Reshaping a nanobody against a Mameliella sulfotransferase

The nanobody in this study covers a patch of strands, loops and helix edges on a sulfotransferase family protein from Mameliella. It is a chemically mixed surface, where leucine and aromatic side chains lie among charged and polar ones. All structures and binding effects described here are computed, and experiments would be needed to confirm them.

Target sequence: MKPRFFQVGFNRCGTTSIADMLERQGLTAVHHSYLRDGEKRNIALTIADNLEQGRPPLDGMDDIDAFTDVEYTSEERIVEGYKHFREIAAAYPEMKFILNIRKRDDWIKSRLGFANYPERYAACYGLTREQVIEKWERDWDTHLAAVRAEIPAERLLIMDIDAPDPEAVNAFFDFDAGSAFRRRNKSINGPLAKWAQKALPKGLVKAVPNRWKNYLKDF

Starting nanobody, 119 residues: ELQLVESGGGLVQAGGSLTVSCAASGDMSSLNSMGWSRQAPGKERELVAEIDKYGNTLYADTVKGRFTISRDNAKNTLYLQMNSLKPEDTAMYYCAASSKPDELEYDHWGQGTQVTVSG

Backbone model:
Amino acid sequence: MKPRFFQVGFNRCGTTSIADMLERQGLTAVHHSYLRDGEKRNIALTIADNLEQGRPPLDGMDDIDAFTDVEYTSEERIVEGYKHFREIAAAYPEMKFILNIRKRDDWIKSRLGFANYPERYAACYGLTREQVIEKWERDWDTHLAAVRAEIPAERLLIMDIDAPDPEAVNAFFDFDAGSAFRRRNKSINGPLAKWAQKALPKGLVKAVPNRWKNYLKDF
Amino acid sequence: ELQLVESGGGLVQAGGSLTVSCAASGDMSSLNSMGWSRQAPGKERELVAEIDKYGNTLYADTVKGRFTISRDNAKNTLYLQMNSLKPEDTAMYYCAASSKPDELEYDHWGQGTQVTVSG
């Protein structure tokens, strides 16, 4: 069975550019949403509906190789699809997982500045802004520990923007003689991308393709 | 109340290019997402392109590689660049926006601009 990829990390940890990278390797990858029959559908809501109906979590998405930014957030409903990694792992033995991480405090800051994300969580759960932050801190610690403990190391790639490892990234996705393609991606997505985000003004990041700009922006 | 006004439609030869624009009457930077839907005579409306406030895009398979959506928040304008146009692209093109965090629904629609591809 062909390997497939499921991102189990939180949003705001470099999710956009993972789908880009996978598409450049010839995979059908989706970020947050996909189009079906002229309509937009959300990956996380699709998973939740499947589970509620007793279907395999990715039923109806067999044409998709990789799933990234798997969440839905509104004032009335929040579905954190990445927290369904156990159901995904059990239903799809071929599935490989990507845990994208960063320093927790930087992640919290990124979420606090992300549109009205704190307000959506506050409204949906009936929480104050401070309680939302406390919830996110607990969720971060709990989810990351669970993923690391429960997903076998051979099925898990950890992508840490604070300790980039482009060789591990390329090796994880390289299932054939794609070494030239891997070297091109390493030069765009690896230490140079992180160095550019930390060492250069954001205007100089314009030299990277637009999709890589989203990855650098998150980091 | 947000208003969306499309412009730039017209007649174009097959293989040609056309840009349609959508001017928003309010602060576009706060909108969750914006998109272009089209409706040909006798067909259902279909979403062909969407861009969210962070620059993530979606395209229908029928336009992928030919159409480019972009948004300029400073000008309160959404664009659709259409290249390699085919007679099948003939439709009324509608601008839409979601002001709600719920990215699945558009709650504001323009009146449309006609694109006709002769060939």
């Amino acid at each position: 069975m062909k390997p497939r990829f499921f991102q189990v990390g939180f949003n705001r940890c470099g999710t956009t550019s993972i789908a880009d990278m996978l598409e450049r390797q010839g995979l059908t990858a989706v970020h947050h949403s996909y189009l079906r029959d002229g309509e937009k559908r959300n990956i996380a809501l699709t998973i939740a509906d499947n589970l509620e109906q007793g279907r395999p979590p990715l039923d109806g998405m067999d044409d998709i190789d990789a799933f990234t930014d798997v969440e839905y957030t509104s004032e009335e409903r929040i579905v954190e699809g990445y927290k369904h990694f156990r159901e995904i792992a059990a239903a799809y033995p071929e599935m490989k997982f990507i845990l994208n991480i960063r320093k927790r405090d930087d992640w919290i800051k990124s979420r606090l500045g992300f549109a009205n994300y704190p307000e959506r969580y506050a409204a949906c759960y009936g929480l104050t802004r401070e309680q939302v932050i406390e919830k996110w801190e607990r969720d971060w610690d709990t989810h990351l520990a669970a993923v690391r403990a429960e997903i076998p190391a051979e099925r898990l790639l950890i992508m840490d923007i604070d300790a980039p490892d482009p060789e591990a990234v390329n090796a994880f996705f390289d299932f054939d003689a794609g070494s030239a393609f891997r070297r091109r991606n390493k030069s765009i997505n690896g230490p140079l991308a992180k160095w550019a985000q930390k060492a250069l003004p954001k205007g100089l990041v314009k030299a990277v393709p637009n999709r890589w700009k989203n990855y650098l922006k998150d980091f | 109340e947000l208003q969306l006004v499309e412009s730039g439609g017209g007649l174009v030869q097959a293989g040609g290019s056309l840009t349609v624009s959508c001017a928003a009457s309010g602060d576009m930077s706060s909108l969750n997402s914006m998109g272009w839907s089209r409706q040909a005579p006798g067909k259902e409306r279909e979403l062909v392109a969407e861009i969210d406030k962070y620059g993530n895009t979606l395209y229908a398979d029928t336009v992928k590689g030919r159409f480019t959506i972009s948004r300029d928040n400073a000008k309160n304008t959404l664009y659709l660049q259409m290249n390699s146009l085919k007679p099948e692209d003939t439709a009324m093109y509608y601008c839409a926006a979601s002001s709600k965090p719920d990215e699945l629904e558009y709650d504001h629609w323009g009146q449309g601009t006609q694109v006709t591809v002769s060939g």

Numbering runs sequentially along each chain, without an antibody scheme. At the start, the binder's framework residue Leu47 rests on target Leu35 and forms a backbone-to-backbone hydrogen bond with target Gly38. The other main contacts come from the binding loops CDR2 and CDR3. Each trial is compared with the reference, meaning the best design so far.

1. What do S33D and L58D do to binding? Binder Ser33, in CDR1, only grazes target Lys40, while Leu58, in CDR2, lies against the target's Ser33, Leu35 and Lys40. Result: predicted affinity is far lower, and the variant has no reliable pose. Putting a carboxylate against a leucine is probably costly, though either substitution could be responsible.

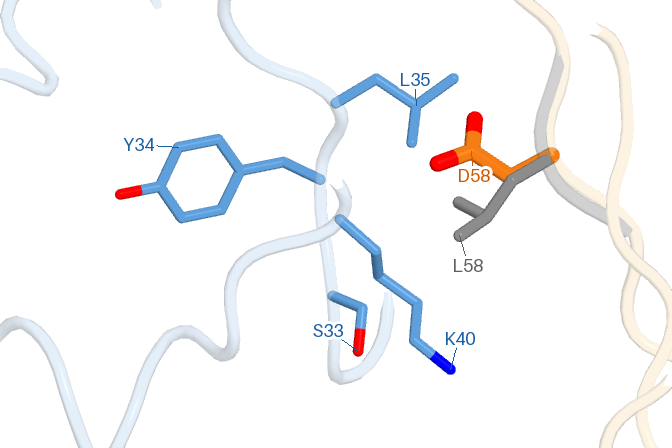
L58D laid onto the reference pose near target Ser33, Leu35 and Lys40, with the old side chain gray, the new one orange and target residues blue. Throughout, dashed lines are the polar contacts of just the one model drawn; a bond that most other predictions lack is treated as absent in the text.

2. How does K53F fare alongside L104T? The binder's Lys53, in CDR2, has no lasting contact, and its Leu104, in CDR3, leans on target Tyr72. Result: the variant is predicted to bind far worse and cannot be placed with confidence. Threonine is shorter and more polar than leucine, so it may cover the tyrosine ring poorly.

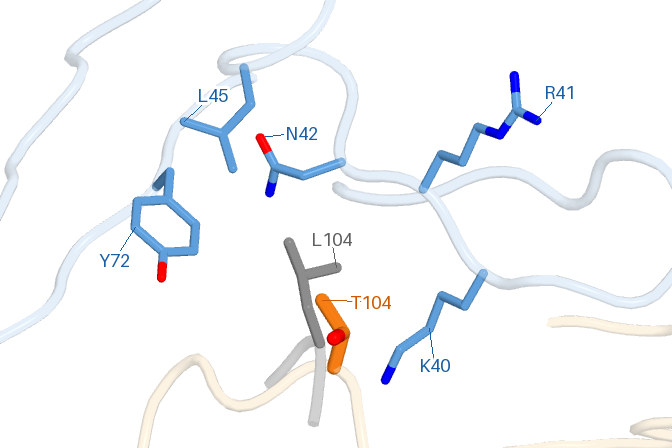
L104T beside target Lys40, Asn42, Leu45 and Tyr72.

3. What if L104T is paired with Y59F? Binder Tyr59, in CDR2, brushes target Leu35, and Leu104 again starts on target Tyr72. Result: computed binding drops steeply, leaving no dependable pose. The substitution shared with trial 2 makes L104T the likelier cause, although it is never tested alone.

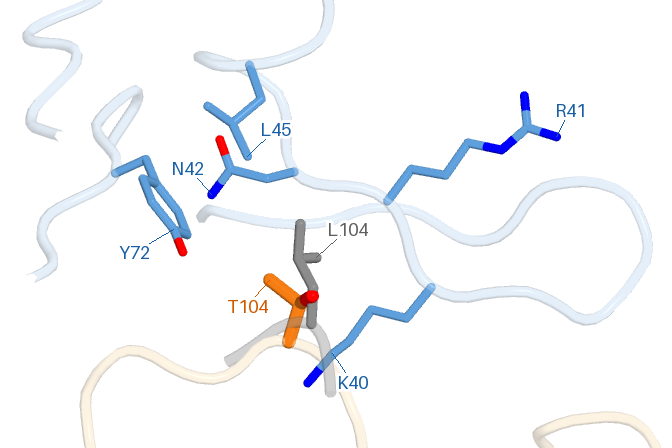
L104T from trial 3, with target Lys40, Asn42 and Tyr72.

4. What follows from S33R with N56D? Binder Ser33 has only a glancing contact with target Lys40, while Asn56, in CDR2, hydrogen bonds to target Thr16. Result: predicted affinity is much lower, and the binding geometry is uncertain. An arginine near the target's lysine could be repelled, and aspartate lacks the hydrogen bond donor that asparagine offers.

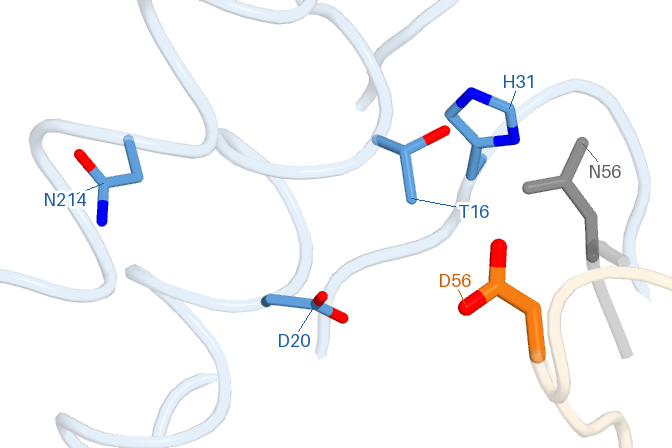
N56D near target Thr16, Asp20 and His31.

5. How do S33L and E103R affect the interface? Binder Ser33 and the CDR3 residue Glu103 both sit at the fringe of target Lys40. Result: computed binding goes far down, with no trustworthy pose. Reversing a negative charge near that lysine is plausibly unfavorable, and the larger leucine might add crowding.

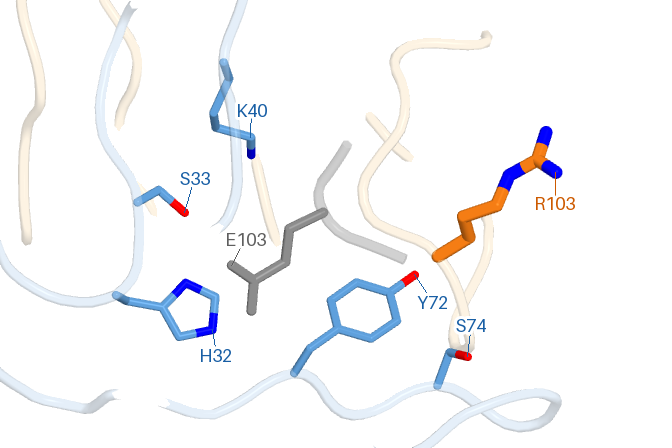
E103R laid onto the reference pose, with target Lys40, Tyr72 and Ser74.

6. What happens with E50Q and K53E? Binder Glu50, in CDR2, lies along target Lys40 and forms a salt bridge with it, while Lys53 has no regular partner. Result: this pair is predicted to bind far worse, and no convincing complex emerges. Glutamine keeps roughly the shape of glutamate without its charge, so loss of the salt bridge is a reasonable explanation, though K53E may contribute.

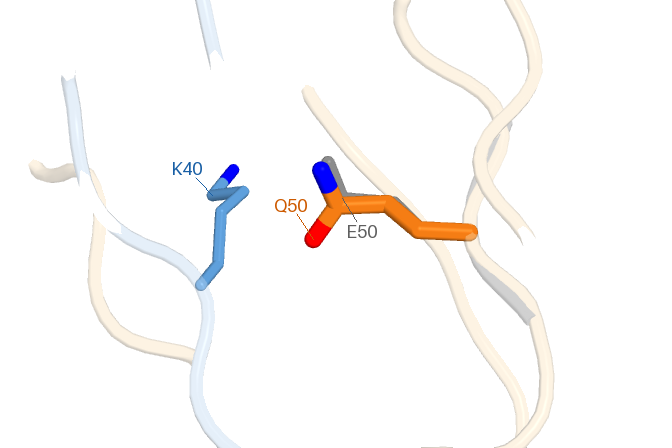
E50Q laid onto the reference pose beside target Lys40.

7. What is the effect of introducing rings with L58Y and E103H? Binder Leu58 nestles among target Ser33, Leu35 and Lys40, and Glu103 just reaches the same lysine. Result: predicted affinity falls sharply, and the pose is unresolved. Tyrosine may be too long and flat for the space that leucine occupies.

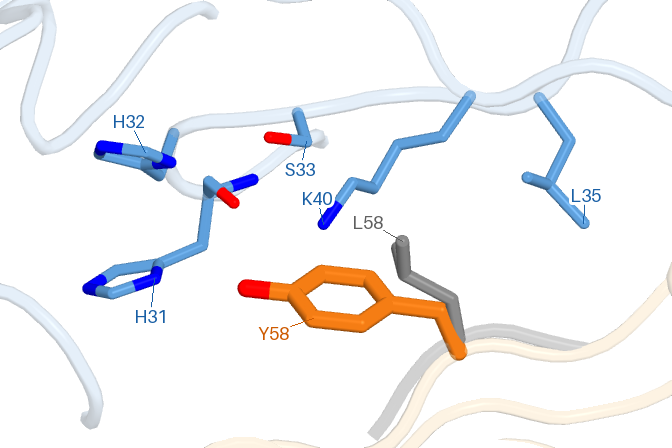
L58Y laid onto the reference pose among target Ser33, Leu35 and Lys40.

8. How does the design respond to Y54V and L58W? In CDR2, Tyr54 rests on target Phe114 and hydrogen bonds to the backbone of target Ala115, while Leu58 meets target Ser33, Leu35 and Lys40. Result: computed binding is far weaker, with no reliable placement. Valine cannot make a side-chain hydrogen bond, and tryptophan may overfill the leucine's site. The starting design is still the reference.

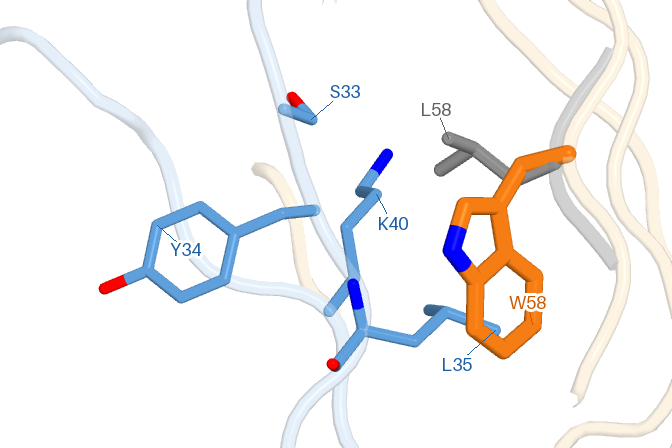
L58W laid onto the reference pose near target Ser33, Tyr34, Leu35 and Lys40.

9. What do the charged substitutions Y54E and N56R bring? Binder Tyr54 contacts target Phe114 and Ala115, and Asn56 hydrogen bonds to target Thr16. Result: the variant is predicted to bind better and becomes the reference. Glu54 still touches Phe114 and forms a salt bridge with target Arg12. Arg56 lies against target Thr16 and His31 and forms a salt bridge with target Asp69. Each new side chain finds an opposite charge, which likely helps, but their contributions cannot be separated.

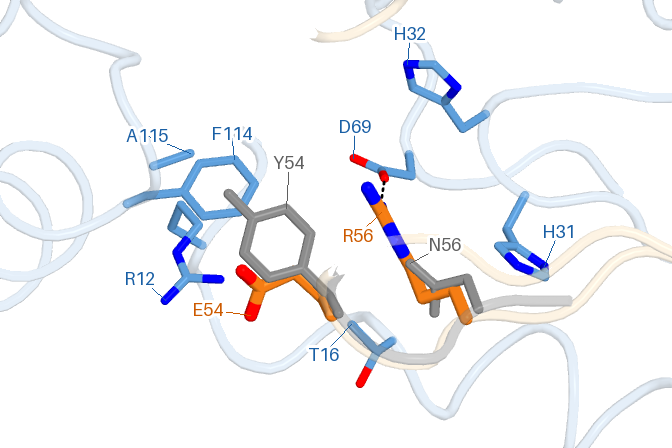
Y54E and N56R with target Arg12, Thr16, His31, Asp69 and Phe114.

10. Where do K53R and E103S lead? Binder Lys53 has no persistent contact, and in this reference Glu103 makes a backbone hydrogen bond with target Lys40. Result: predicted affinity is higher, and both substitutions are carried forward. Arg53 only skims target Ala115, Ser103 has no stable contact, and binder Leu58 loses a contact with target Tyr34. These changes do not explain the gain.

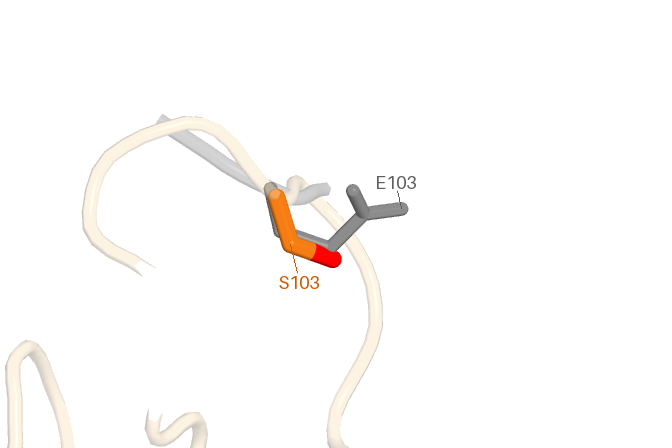
E103S, with no target residue close enough to be drawn.

11. What comes of S30R with L58I? Binder Ser30, in CDR1, does not engage the target, and Leu58 now rests on target Ser33 and Leu35. Result: computed binding goes down, so the reference stays. Arg30 finds no steady partner, while Ile58 keeps Leu35 but trades target Ser33 for Tyr34. Isoleucine branches closer to the backbone than leucine, so shape may matter here as well as hydrophobicity.

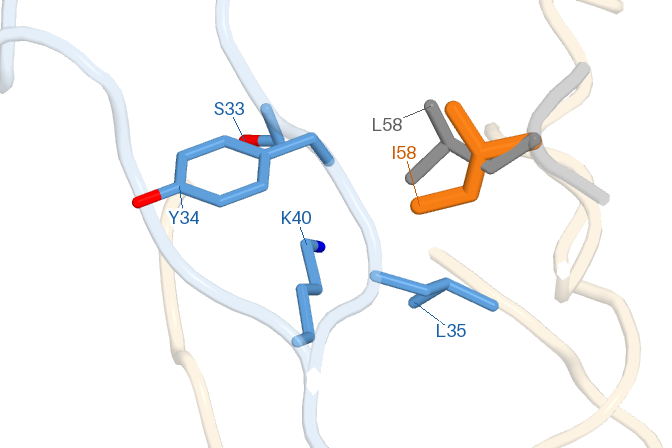
L58I beside target Ser33, Tyr34 and Leu35.

12. How do E50D and R56E compare with the reference? Binder Glu50 pairs with target Lys40, while Arg56 touches target His31 and now makes its salt bridge with target Asp20. Result: predicted affinity is lower. Asp50 preserves both the packing and the salt bridge with Lys40. Glu56 hydrogen bonds to target Thr16 and lies against it and His31, but the bridge to Asp20 is gone. Elsewhere, binder Ser33 gains a hydrogen bond to Lys40, Leu58 regains target Tyr34, and binder Asp61 is no longer close to the like-charged target Asp63. The charge reversal near an acidic residue may outweigh these gains, although the shorter Asp50 could also matter.

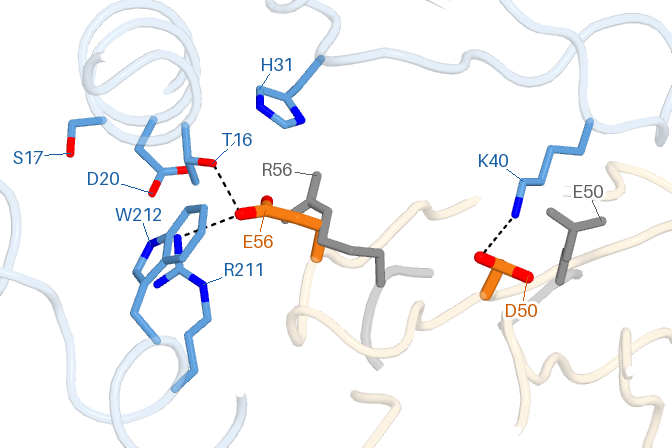
R56E and E50D with target Thr16, Asp20, His31 and Lys40.

13. What about E54G together with L58R? Binder Glu54 forms a salt bridge with target Arg12, and Leu58 sits on target Ser33 and Leu35. Result: the variant is predicted to bind far worse, with no credible pose. Glycine removes the bridging side chain, and arginine puts a long, charged group beside a leucine, so both are plausible causes.

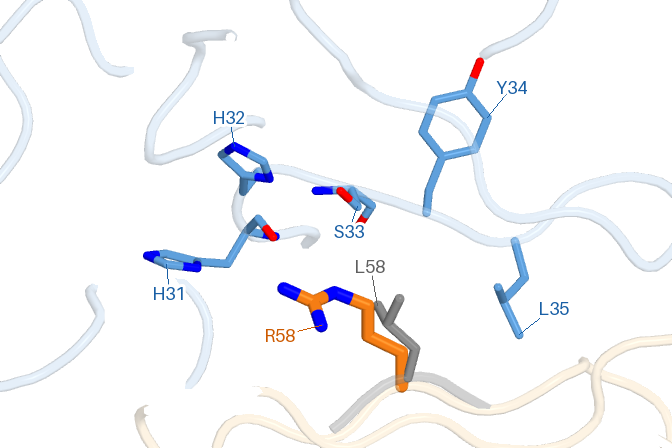
L58R laid onto the reference pose near target Ser33, Tyr34 and Leu35.

14. What changes with R56L and L58T? Binder Arg56 engages target Asp20 and His31, and Leu58 covers target Ser33 and Leu35. Result: there is a large fall in computed binding, and the nanobody's position is uncertain. Leucine cannot form a salt bridge, and threonine probably offers too little nonpolar surface to Leu35.

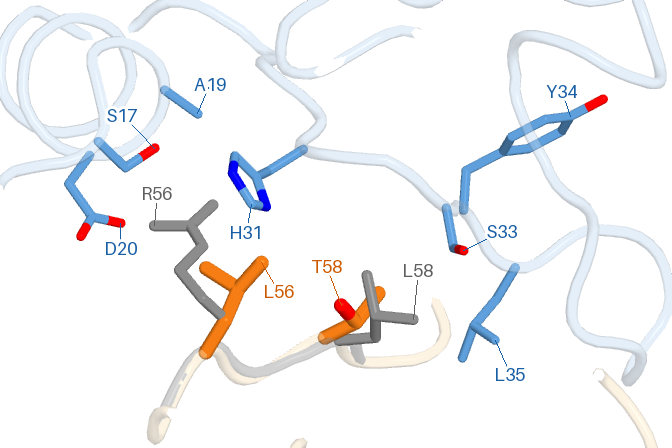
R56L and L58T laid onto the reference pose, with target Asp20, His31, Ser33 and Leu35.

15. How do N32Y and Y59I play out? Binder Asn32, in CDR1, has no consistent contact, and Tyr59 lightly touches target Leu35. Result: computed binding goes up, and both substitutions are kept. Tyr32 settles against target Ala115, while Ile59 still only grazes Leu35. The larger ring reaching a small nonpolar residue is a plausible source of the gain, but Y59I may share in it.

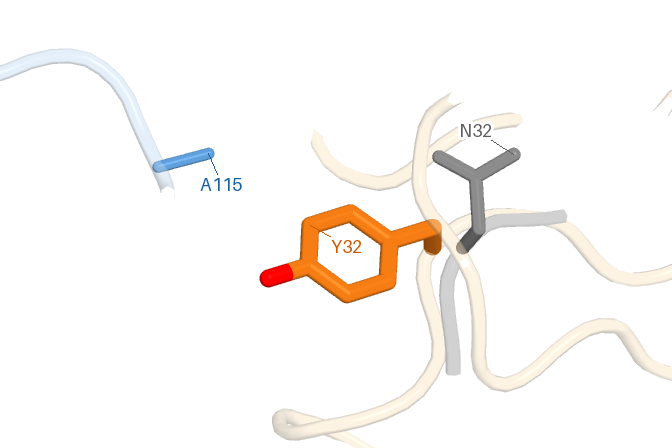
N32Y beside target Ala115.

The best design overall comes from trial 15 and carries N32Y, K53R, Y54E, N56R, Y59I and E103S. It is predicted to bind far better than the starting nanobody, with moderate confidence in the modelled interface.

Final sequence: ELQLVESGGGLVQAGGSLTVSCAASGDMSSLYSMGWSRQAPGKERELVAEIDREGRTLIADTVKGRFTISRDNAKNTLYLQMNSLKPEDTAMYYCAASSKPDSLEYDHWGQGTQVTVSG

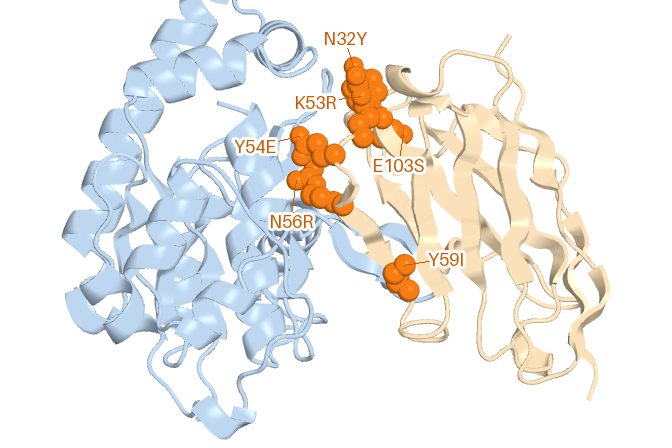
The whole final complex, with the target pale blue, the binder pale orange and the side chains that differ from the start as orange spheres.

What does this target want from a binder? The predictions favor a preserved core around target Leu35, Lys40 and Tyr72. Binder Leu47 and Leu58 cover Leu35, an acid at position 50 pairs with Lys40, and Leu104 lies against target Lys40, Asn42 and Tyr72. Around this core in the final model, binder Glu46 meets target Gly38, Pro101 meets target Arg120, and Asp102 makes a backbone hydrogen bond with Tyr72, though these binder positions are untested.

Beyond the core, the predictions favor tyrosine at binder position 32, glutamate at 54 and arginine at 56. Tyr32 reaches target Ala115, and Arg56 ends up against target His31 with a hydrogen bond to Thr16. The earlier salt bridges from positions 54 and 56 are absent from the final model, so they are less certain than the one from Glu50.

The predictions disfavor replacing Leu58, shrinking Leu104 to threonine, neutralizing Glu50, putting an acid or leucine at 56, and placing larger or charged residues at binder position 33. Because every trial pairs its substitutions, each of these preferences remains an inference.